# Reading a Helical Interface: Variants of a Minibinder Against an Adenosyltransferase

Phe142 is the target residue to look at first: a large, greasy aromatic side chain on a helical surface otherwise rich in charge. Lys139, His140 and His145 lie close by in sequence, and the wider site includes Arg125, Arg136, Arg152, Glu128 and Asp159. A binder here has to satisfy both grease and charge.

The target is a corrinoid adenosyltransferase from a Microgenomates group bacterium. The binder is a 72-residue minibinder. Structures and outcomes alike are computed, not measured. Each variant is compared with the working design, the best one so far.

Target sequence: MPIYTRTGDDGTTGLCGGKRIFKSDLIVDAYGTLDECTSYLGLVTTKKIEKQDRLLITQIQKDMYAIMGFLAGANLDLHSLGEHIVSFEDKIDASEKKLPRLKNFILPQGAEISVQFHISRTVCRRAERAMITYVRTSKHLFTDHRFLMVVRYINRLSDLLFTLARVYNTREEKIASI

Starting binder sequence: MLTYREKFKRIMERLKKLGIMSEWLELLEEMFEEAEKDGKDNPENREIYERLLEFALDLYRRYTRRGYYRFQ

Computed backbone of the complex, before any changes:
């Protein structure tokens, strides 16, 4: 039953419009959005997707739980995240060779599986924003090599999910260039 | 010949010229300013400058490779 004590920390980050924002609220938001993203990825695995993509998504879910554990203070080995970032980049590059080059925004609609990848992507981006907000209260995390690896992982993951949404979409709709 | 600090500043200028507005860019500038309090290009901040550069390069590749970011 040890209680975690953080040095020089009263648990708040300052005033915003006359109220204080607690660090515990910010990390819970980061944790919760990562968990939400993992859940939407679970929905993707219930659909007809390529076997290698299903295995990739399962690995991503495991990585996301490791990331959540890290944020909660667990002493976890995150060495594999670097290799997984490279595998995301390779998958994106290979897929983009087969996809039409984008000249416009695309609408997140069409095939159901594509929309589910887009939902997962947007939740992943919300998790990224929650992590940025949290790190502003604990800027020493920016110099923690493990945290920077986690941030890079989440950043690249959203790119992968966008690519997969395109790969699986049979009816991609473009927005006219403005 | 360029230091990590100098490379970081160059990539941040490129990101700004692209018109990119990102909370990550704001955070990178905040961390850079914090490191600069110890004196310009302080050797004790070398690792910080290296990490700033790595992240800025990742952002740059993200925005220049995808194209769709230009519409936000």
């Amino acid at each position: 039953m040890p209680i975690y004590t953080r040095t020089g920390d009263d648990g708040t980050t300052g005033l915003c419009g006359g109220k204080r924002i607690f660090k515990s609220d910010l990390i819970v938001d980061a944790y919760g959005t990562l968990d939400e993203c993992t859940s939407y990825l679970g929905l993707v695995t219930t659909k007809k997707i390529e076997k290698q993509d299903r295995l990739l998504i399962t690995q991503i879910q495991k990585d996301m739980y490791a990331i959540m554990g890290f944020l909660a203070g667990a002493n976890l080995d995150l060495h594999s995240l670097g290799e997984h970032i490279v595998s995301f980049e390779d998958k994106i590059d290979a897929s983009e060779k087969k996809l039409p080059r984008l000249k416009n925004f695309i609408l997140p609609q069409g095939a159901e599986i594509s929309v589910q990848f887009h939902i997962s992507r947007t939740v992943c981006r919300r998790a990224e924003r929650a992590m940025i907000t949290y790190v502003r209260t604990s800027k020493h995390l920016f110099t923690d090599h493990r945290f920077l690896m986690v941030v890079r992982y989440i950043n690249r993951l959203s790119d992968l999910l966008f690519t997969l949404a395109r790969v699986y979409n049979t009816r991609e709709e473009k927005i006219a260039s403005i | 010949m360029l230091t990590y600090r100098e490379k970081f500043k160059r990539i941040m200028e490129r990101l700004k010229k692209l018109g990119i507005m990102s909370e990550w860019l704001e955070l990178l500038e905040e961390m850079f300013e914090e490191a600069e309090k110890d004196g310009k290009d302080n050797p004790e901040n070398r690792e910080i400058y290296e990490r700033l550069l790595e992240f800025a390069l990742d952002l740059y590749r993200r925005y220049t490779r995808r194209g769709y970011y230009r519409f936000q």

## 1. E26Q/L27S/R51H

The E26Q/L27S/R51H substitution is predicted to reduce affinity for the target, so the working design stays as it is. Positions 26 and 27 sit on the binder's second helix, and 51 on its third. Neither the old nor the new side chains have a reliably modelled place on the target, so contacts cannot explain the result. One possible cost is the exchange of greasy Leu27 for small, polar serine.

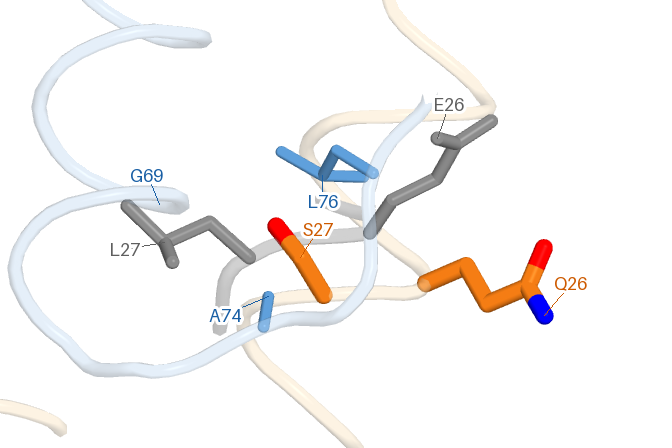
Close-up of the binder's L27S and E26Q, old side chains gray, new ones orange and target residues Gly69, Ala74 and Leu76 blue, with the old binder laid onto the new pose. In every panel, a dashed line is a polar contact in that particular model; the text counts only contacts that most of the models share.

## 2. E30N/R51I/R66F

Computed scoring of E30N/R51I/R66F against the target places it below the working design, which is kept. Residue 30 is on the second helix, 51 on the third, and 66 in the C-terminal loop. The mutations remove one negative and two positive charges from the binder. With no dependable pose before or after, which loss matters stays open.

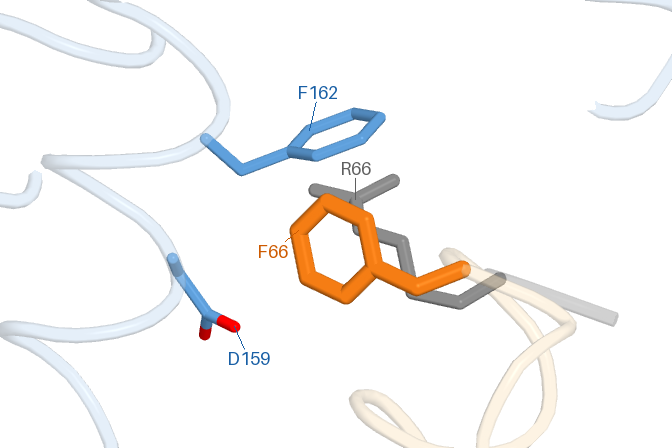
Close-up of the binder's R66F near target residues Asp159 and Phe162, with the old binder laid onto the new pose.

## 3. L27D/F71I

After L27D/F71I, the binder likely binds more loosely, and neither mutation is carried forward. Leu27 is on the second helix, Phe71 near the end of the C-terminal loop. Again the model settles on no trustworthy contacts for either version. Aspartate brings a charge where leucine was greasy, which may be unfavorable, but F71I changes at the same time and the two effects cannot be separated.

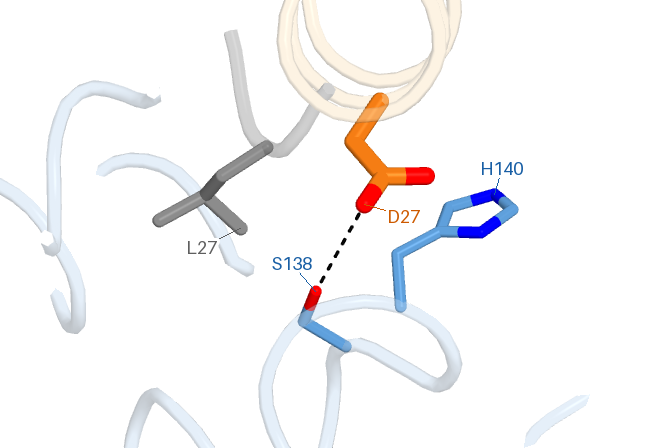
Close-up of the binder's L27D near target residues Ser138 and His140, with the old binder laid onto the new pose.

## 4. L28V/R62S/F71D

The L28V/R62S/F71D variant's modelled grip on the target is looser than before, so the working design is unchanged. Position 28 lies on the second helix, 62 on the third, and 71 in the loop. Valine is smaller than leucine, serine lacks arginine's charge, and aspartate replaces an aromatic ring with a negative charge. Any of these could hurt; without a reliable pose, none can be singled out.

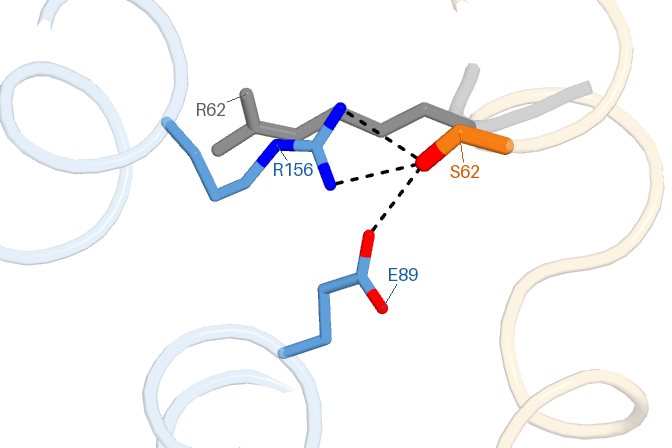
Close-up of the binder's R62S near target residues Glu89 and Arg156, with the old binder laid onto the new pose.

## 5. E30K/R65K/R66M

The E30K/R65K/R66M variant is predicted to bind less strongly, and the working design stands. Residue 30 is on the second helix; 65 and 66 are in the loop. R65K keeps its positive charge, whereas E30K reverses one and R66M removes one. The larger charge changes are the likelier culprits, though the uncertain pose offers no contacts to test that idea.

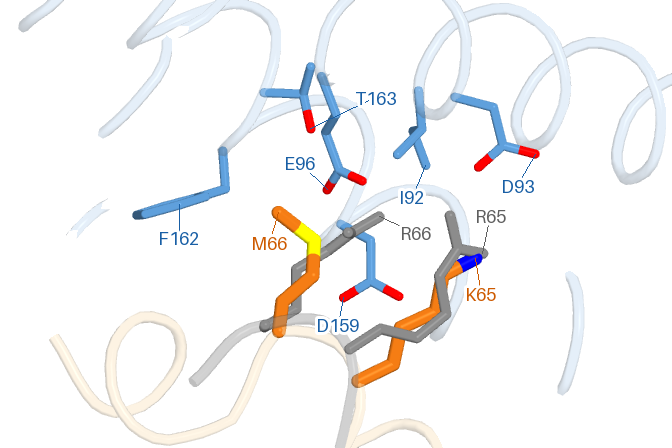
Close-up of the binder's R66M and R65K near target residues Ile92, Asp93, Glu96, Asp159, Phe162 and Thr163.

## 6. R66V/Y68M

Flag on R66V/Y68M: a predicted no-op for affinity, so the working design is retained. Both mutations sit in the C-terminal loop and put greasy, non-aromatic side chains in place of arginine and tyrosine. No contact is modelled with confidence in either version, so the tie could mean that the loop tolerates both changes or that two effects cancel.

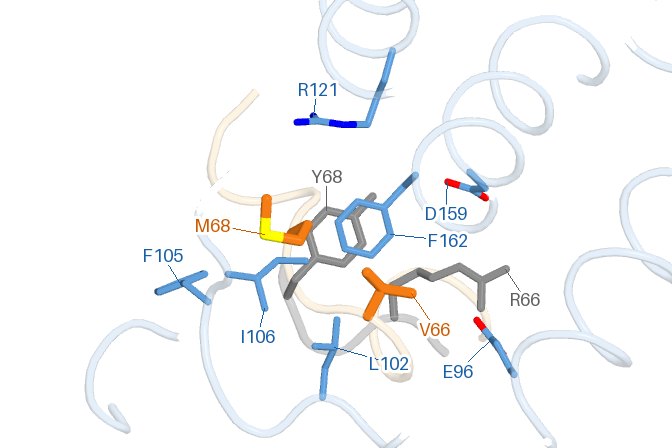
Close-up of the binder's R66V and Y68M near target residues Glu96, Leu102, Phe105, Ile106, Arg121, Asp159 and Phe162.

## 7. E47K/I48M/R51N

The E47K/I48M/R51N substitution is predicted to enhance affinity for the target greatly, and all three mutations enter the working design. They lie along the binder's third helix. Where the old side chains had no dependable position, Lys47 now rests on the target's Thr143, Met48 covers Phe142 and Thr143, and Asn51 hydrogen-bonds to the backbone of Phe142 while touching Leu148. A greasy methionine plausibly suits Phe142, but the three changes arrive together and share the credit.

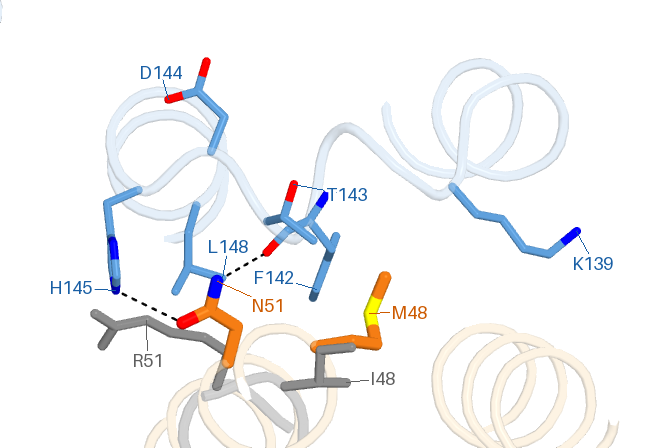
Close-up of the binder's R51N and I48M near target residues Lys139, Phe142, Thr143, Asp144, His145 and Leu148.

## 8. R62K/Y68S

Computed scoring of R62K/Y68S against the target places it far below the working design, which is kept. On the third helix, the binder's Arg62 bridges Glu128 and Asp159 and hydrogen-bonds to Ser158 and the backbone of Asn155, despite having Arg125 and Arg156 nearby. Lys62 keeps only the Asp159 bridge. In the loop, Ser68 gains a hydrogen bond to Glu96. Elsewhere, Trp24 and Asn51 lose hydrogen bonds. The thinner polar network probably contributes, though Y68S is not isolated.

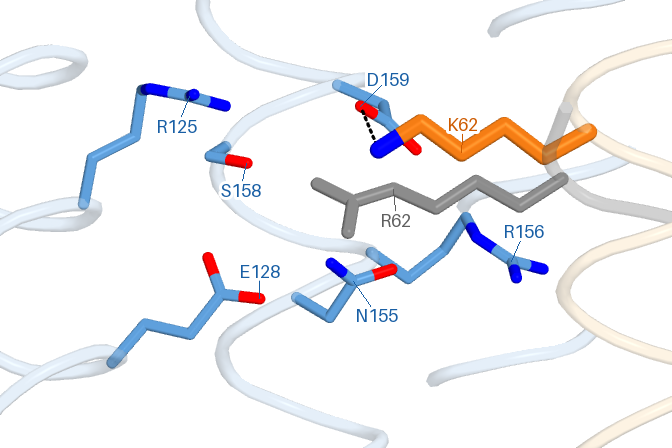
Close-up of the binder's R62K near target residues Arg125, Glu128, Asn155, Arg156, Ser158 and Asp159.

## 9. L27F/E54D/R61Y

After L27F/E54D/R61Y, the binder likely binds much more loosely, so none of the three is kept. On the second helix, Phe27 still covers Val135 and Arg136 and reaches Phe142, but gives up Ile132. On the third, Glu54 had bridged Arg152 and touched Leu148; Asp54 holds neither. Tyr61 leaves the like-charged Arg152 and only grazes Asp93. Aspartate's shorter side chain may be part of the problem, alongside Trp24's lost contacts with Asn155.

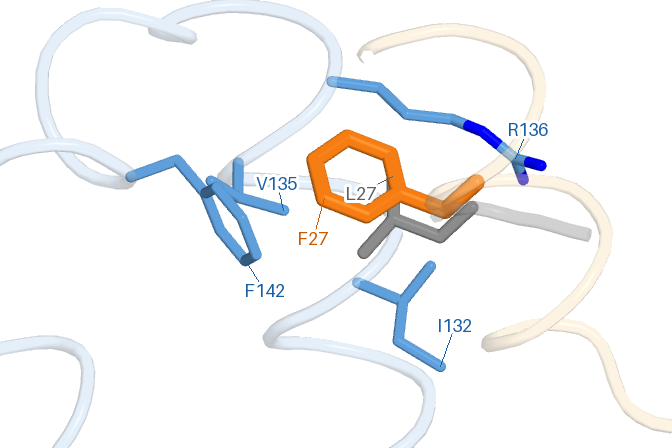
Close-up of the binder's L27F near target residues Ile132, Val135, Arg136 and Phe142.

## 10. E23L/W24V/M31W

The E23L/W24V/M31W variant's modelled grip on the target is far looser than before, and the working design remains. All three positions are on the second helix. Leu23 packs against Arg129 and Ile132, which Glu23 only grazed. Val24 keeps Ile132 but loses Trp24's contacts with Glu128, Val151 and Asn155. Trp31 gains Val135, Phe147 and Leu148 yet leaves Lys139. The binder also shifts on the target; the bulk of Trp31 may be one cause.

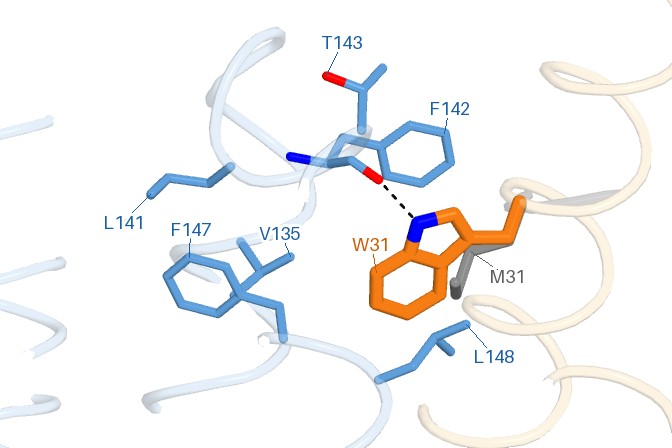
Close-up of the binder's M31W near target residues Val135, Leu141, Phe142, Thr143, Phe147 and Leu148, with the old binder laid onto the new pose.

## 11. E23D/K47S

The E23D/K47S variant is predicted to bind far less strongly, and neither mutation is kept. On the second helix, Asp23 forms a salt bridge with Arg129 that Glu23 lacked. On the third, Ser47 loses Lys47's packing on Thr143 and just brushes His145. The pose moves, and Trp24 drops its hydrogen bond to Asn155. The smaller serine may simply offer less contact; the new salt bridge evidently does not make up the difference.

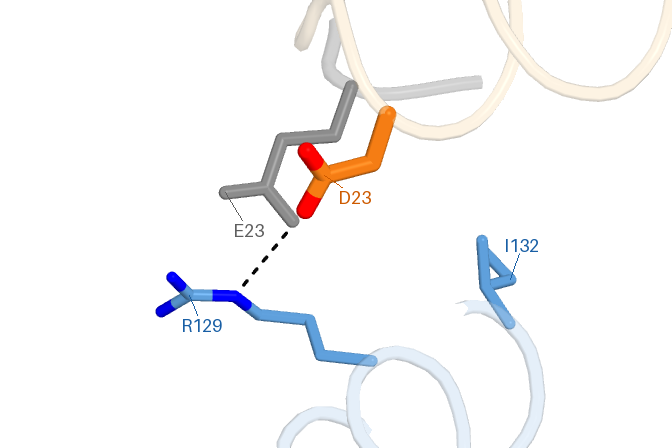
Close-up of the binder's E23D near target residues Arg129 and Ile132.

## 12. E23R/M31I

Flag on E23R/M31I: a predicted affinity gain, clear but not large, and both mutations join the working design. On the second helix, Arg23 grazes Arg129, Ile132 and Arg136 just as Glu23 did, while Ile31 covers Lys139 and Phe142 as Met31 did. Nearby, Glu26 loses a salt bridge with Arg136, and Arg65 trades Asp159 for Glu96. These contacts do not explain the gain, nor show which mutation supplies it.

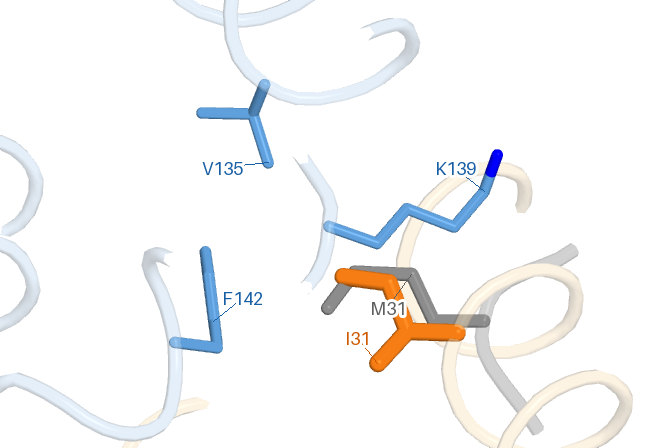
Close-up of the binder's M31I near target residues Val135, Lys139 and Phe142.

## 13. R66Y/G67P/Y69L

The R66Y/G67P/Y69L substitution is predicted to reduce affinity for the target sharply, so the working design is unchanged. All three mutations are in the loop. Tyr66 moves from Arg101 to Asp159, and Pro67 loses Gly67's light contacts with Glu96 and Phe162. Leu69 gives up Tyr69's packing on Phe105 and Phe162 for Arg125. Losing an aromatic side chain beside two phenylalanines is a plausible cost, but not an isolated one.

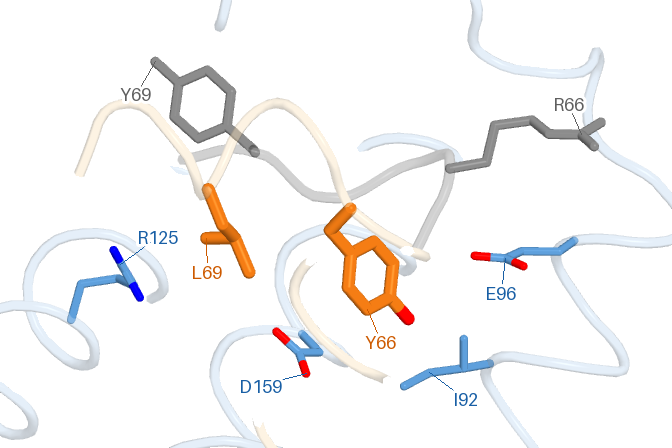
Close-up of the binder's R66Y and Y69L near target residues Ile92, Glu96, Arg125 and Asp159, with the old binder laid onto the new pose.

## 14. S22D/R62K/Y68S

Computed scoring of S22D/R62K/Y68S against the target places it level with the working design, which is retained. Residue 22, in a loop, makes no lasting contact before or after. Lys62 again keeps just the Asp159 bridge from Arg62's network, and Ser68 hydrogen-bonds to Glu96. Trp24 leaves Asn155 for Phe142, while Asn51 adds contacts with Thr143 and His145. These gains may offset the losses.

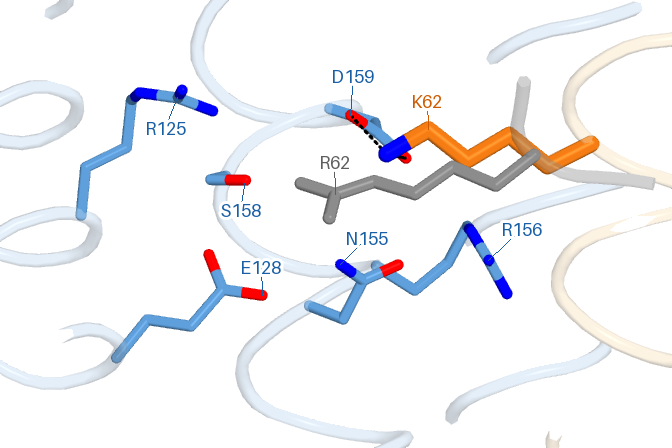
Close-up of the binder's R62K near target residues Arg125, Glu128, Asn155, Arg156, Ser158 and Asp159.

## 15. S22D/Y68S

After S22D/Y68S, the binder likely binds much more loosely, and neither mutation is adopted. This is the previous variant with Arg62 restored, so in this pairing lysine is predicted to be the better partner. Asp22 still touches nothing lasting, and Ser68 merely grazes Phe105 instead of bonding to Glu96. Trp24 loses Asn155, and Glu30 its packing on Arg136. Why Arg62 fares worse here is not clear from the contacts.

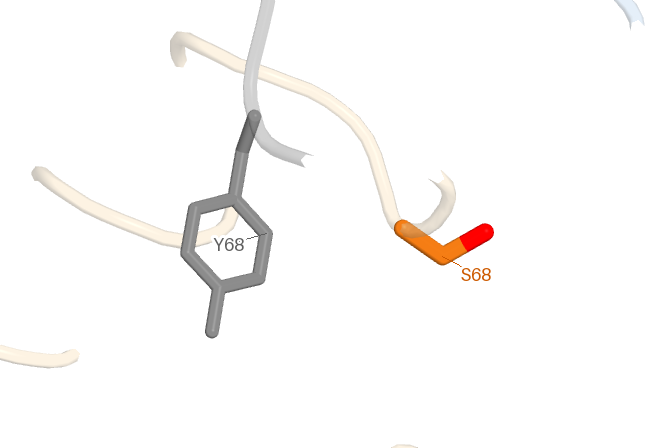
Close-up of the binder's Y68S, with the old binder laid onto the new pose and no target residue close enough to be drawn.

## 16. E34R/R66E

The E34R/R66E variant's modelled grip on the target is far looser than before, and the working design stays. On the second helix, Glu34 packs on Lys139 and forms a salt bridge with it; in the loop, Arg66 lies against the like-charged Arg101. After the change, neither residue has a dependable pose. Arg34 would set positive against positive at Lys139, a likely penalty, although R66E is altered too.

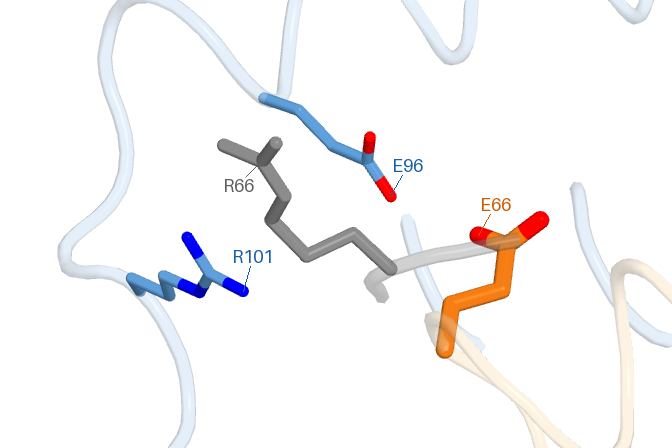
Close-up of the binder's R66E near target residues Glu96 and Arg101.

## What this target wants from a binder

The best design overall is the E23R/M31I variant, which also carries E47K, I48M and R51N. It is predicted to bind far better than the start.

Final binder sequence: MLTYREKFKRIMERLKKLGIMSRWLELLEEIFEEAEKDGKDNPENRKMYENLLEFALDLYRRYTRRGYYRFQ

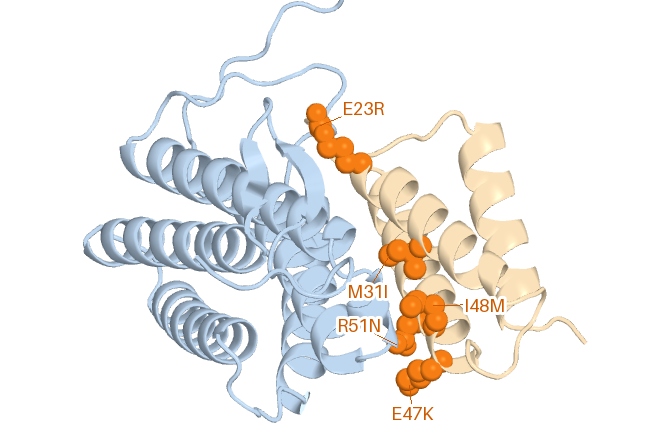
The whole final complex, target pale blue and binder pale orange, with the side chains that differ from the start as orange spheres.

The predictions favor a greasy strip on the binder's second helix. Leu27 and Leu28 sit against Ile132, Val135 and Phe142, and every variant that changes either one falls behind, always in company with other mutations. At 31, isoleucine appears in a winning pair and tryptophan in a losing trio. Trp24 spans Ile132, Val151 and Asn155 and looks worth keeping.

Acidic side chains suit the target's basic patches: Glu30 at Arg136, Glu34 at Lys139, and Glu54 at Arg152 and His145. Shortening Glu54 or reversing the charge at 30 or 34 occurs only in losing variants. On the third helix, Lys47, Met48 and Asn51 work as a set around Phe142 and Thr143.

Position 62 seems to want a positive charge for Asp159, but whether arginine or lysine is better depends on its neighbors. In the loop, aromatic Tyr69 and Phe71 suit Phe105. Position 66 is harder to read: valine is tolerated in one pair, while phenylalanine, methionine, tyrosine and glutamate all appear in losing combinations.

The predictions also advise against charge in the greasy strip and positive charge facing Lys139, and against counting on one new salt bridge to rescue a disturbed pose.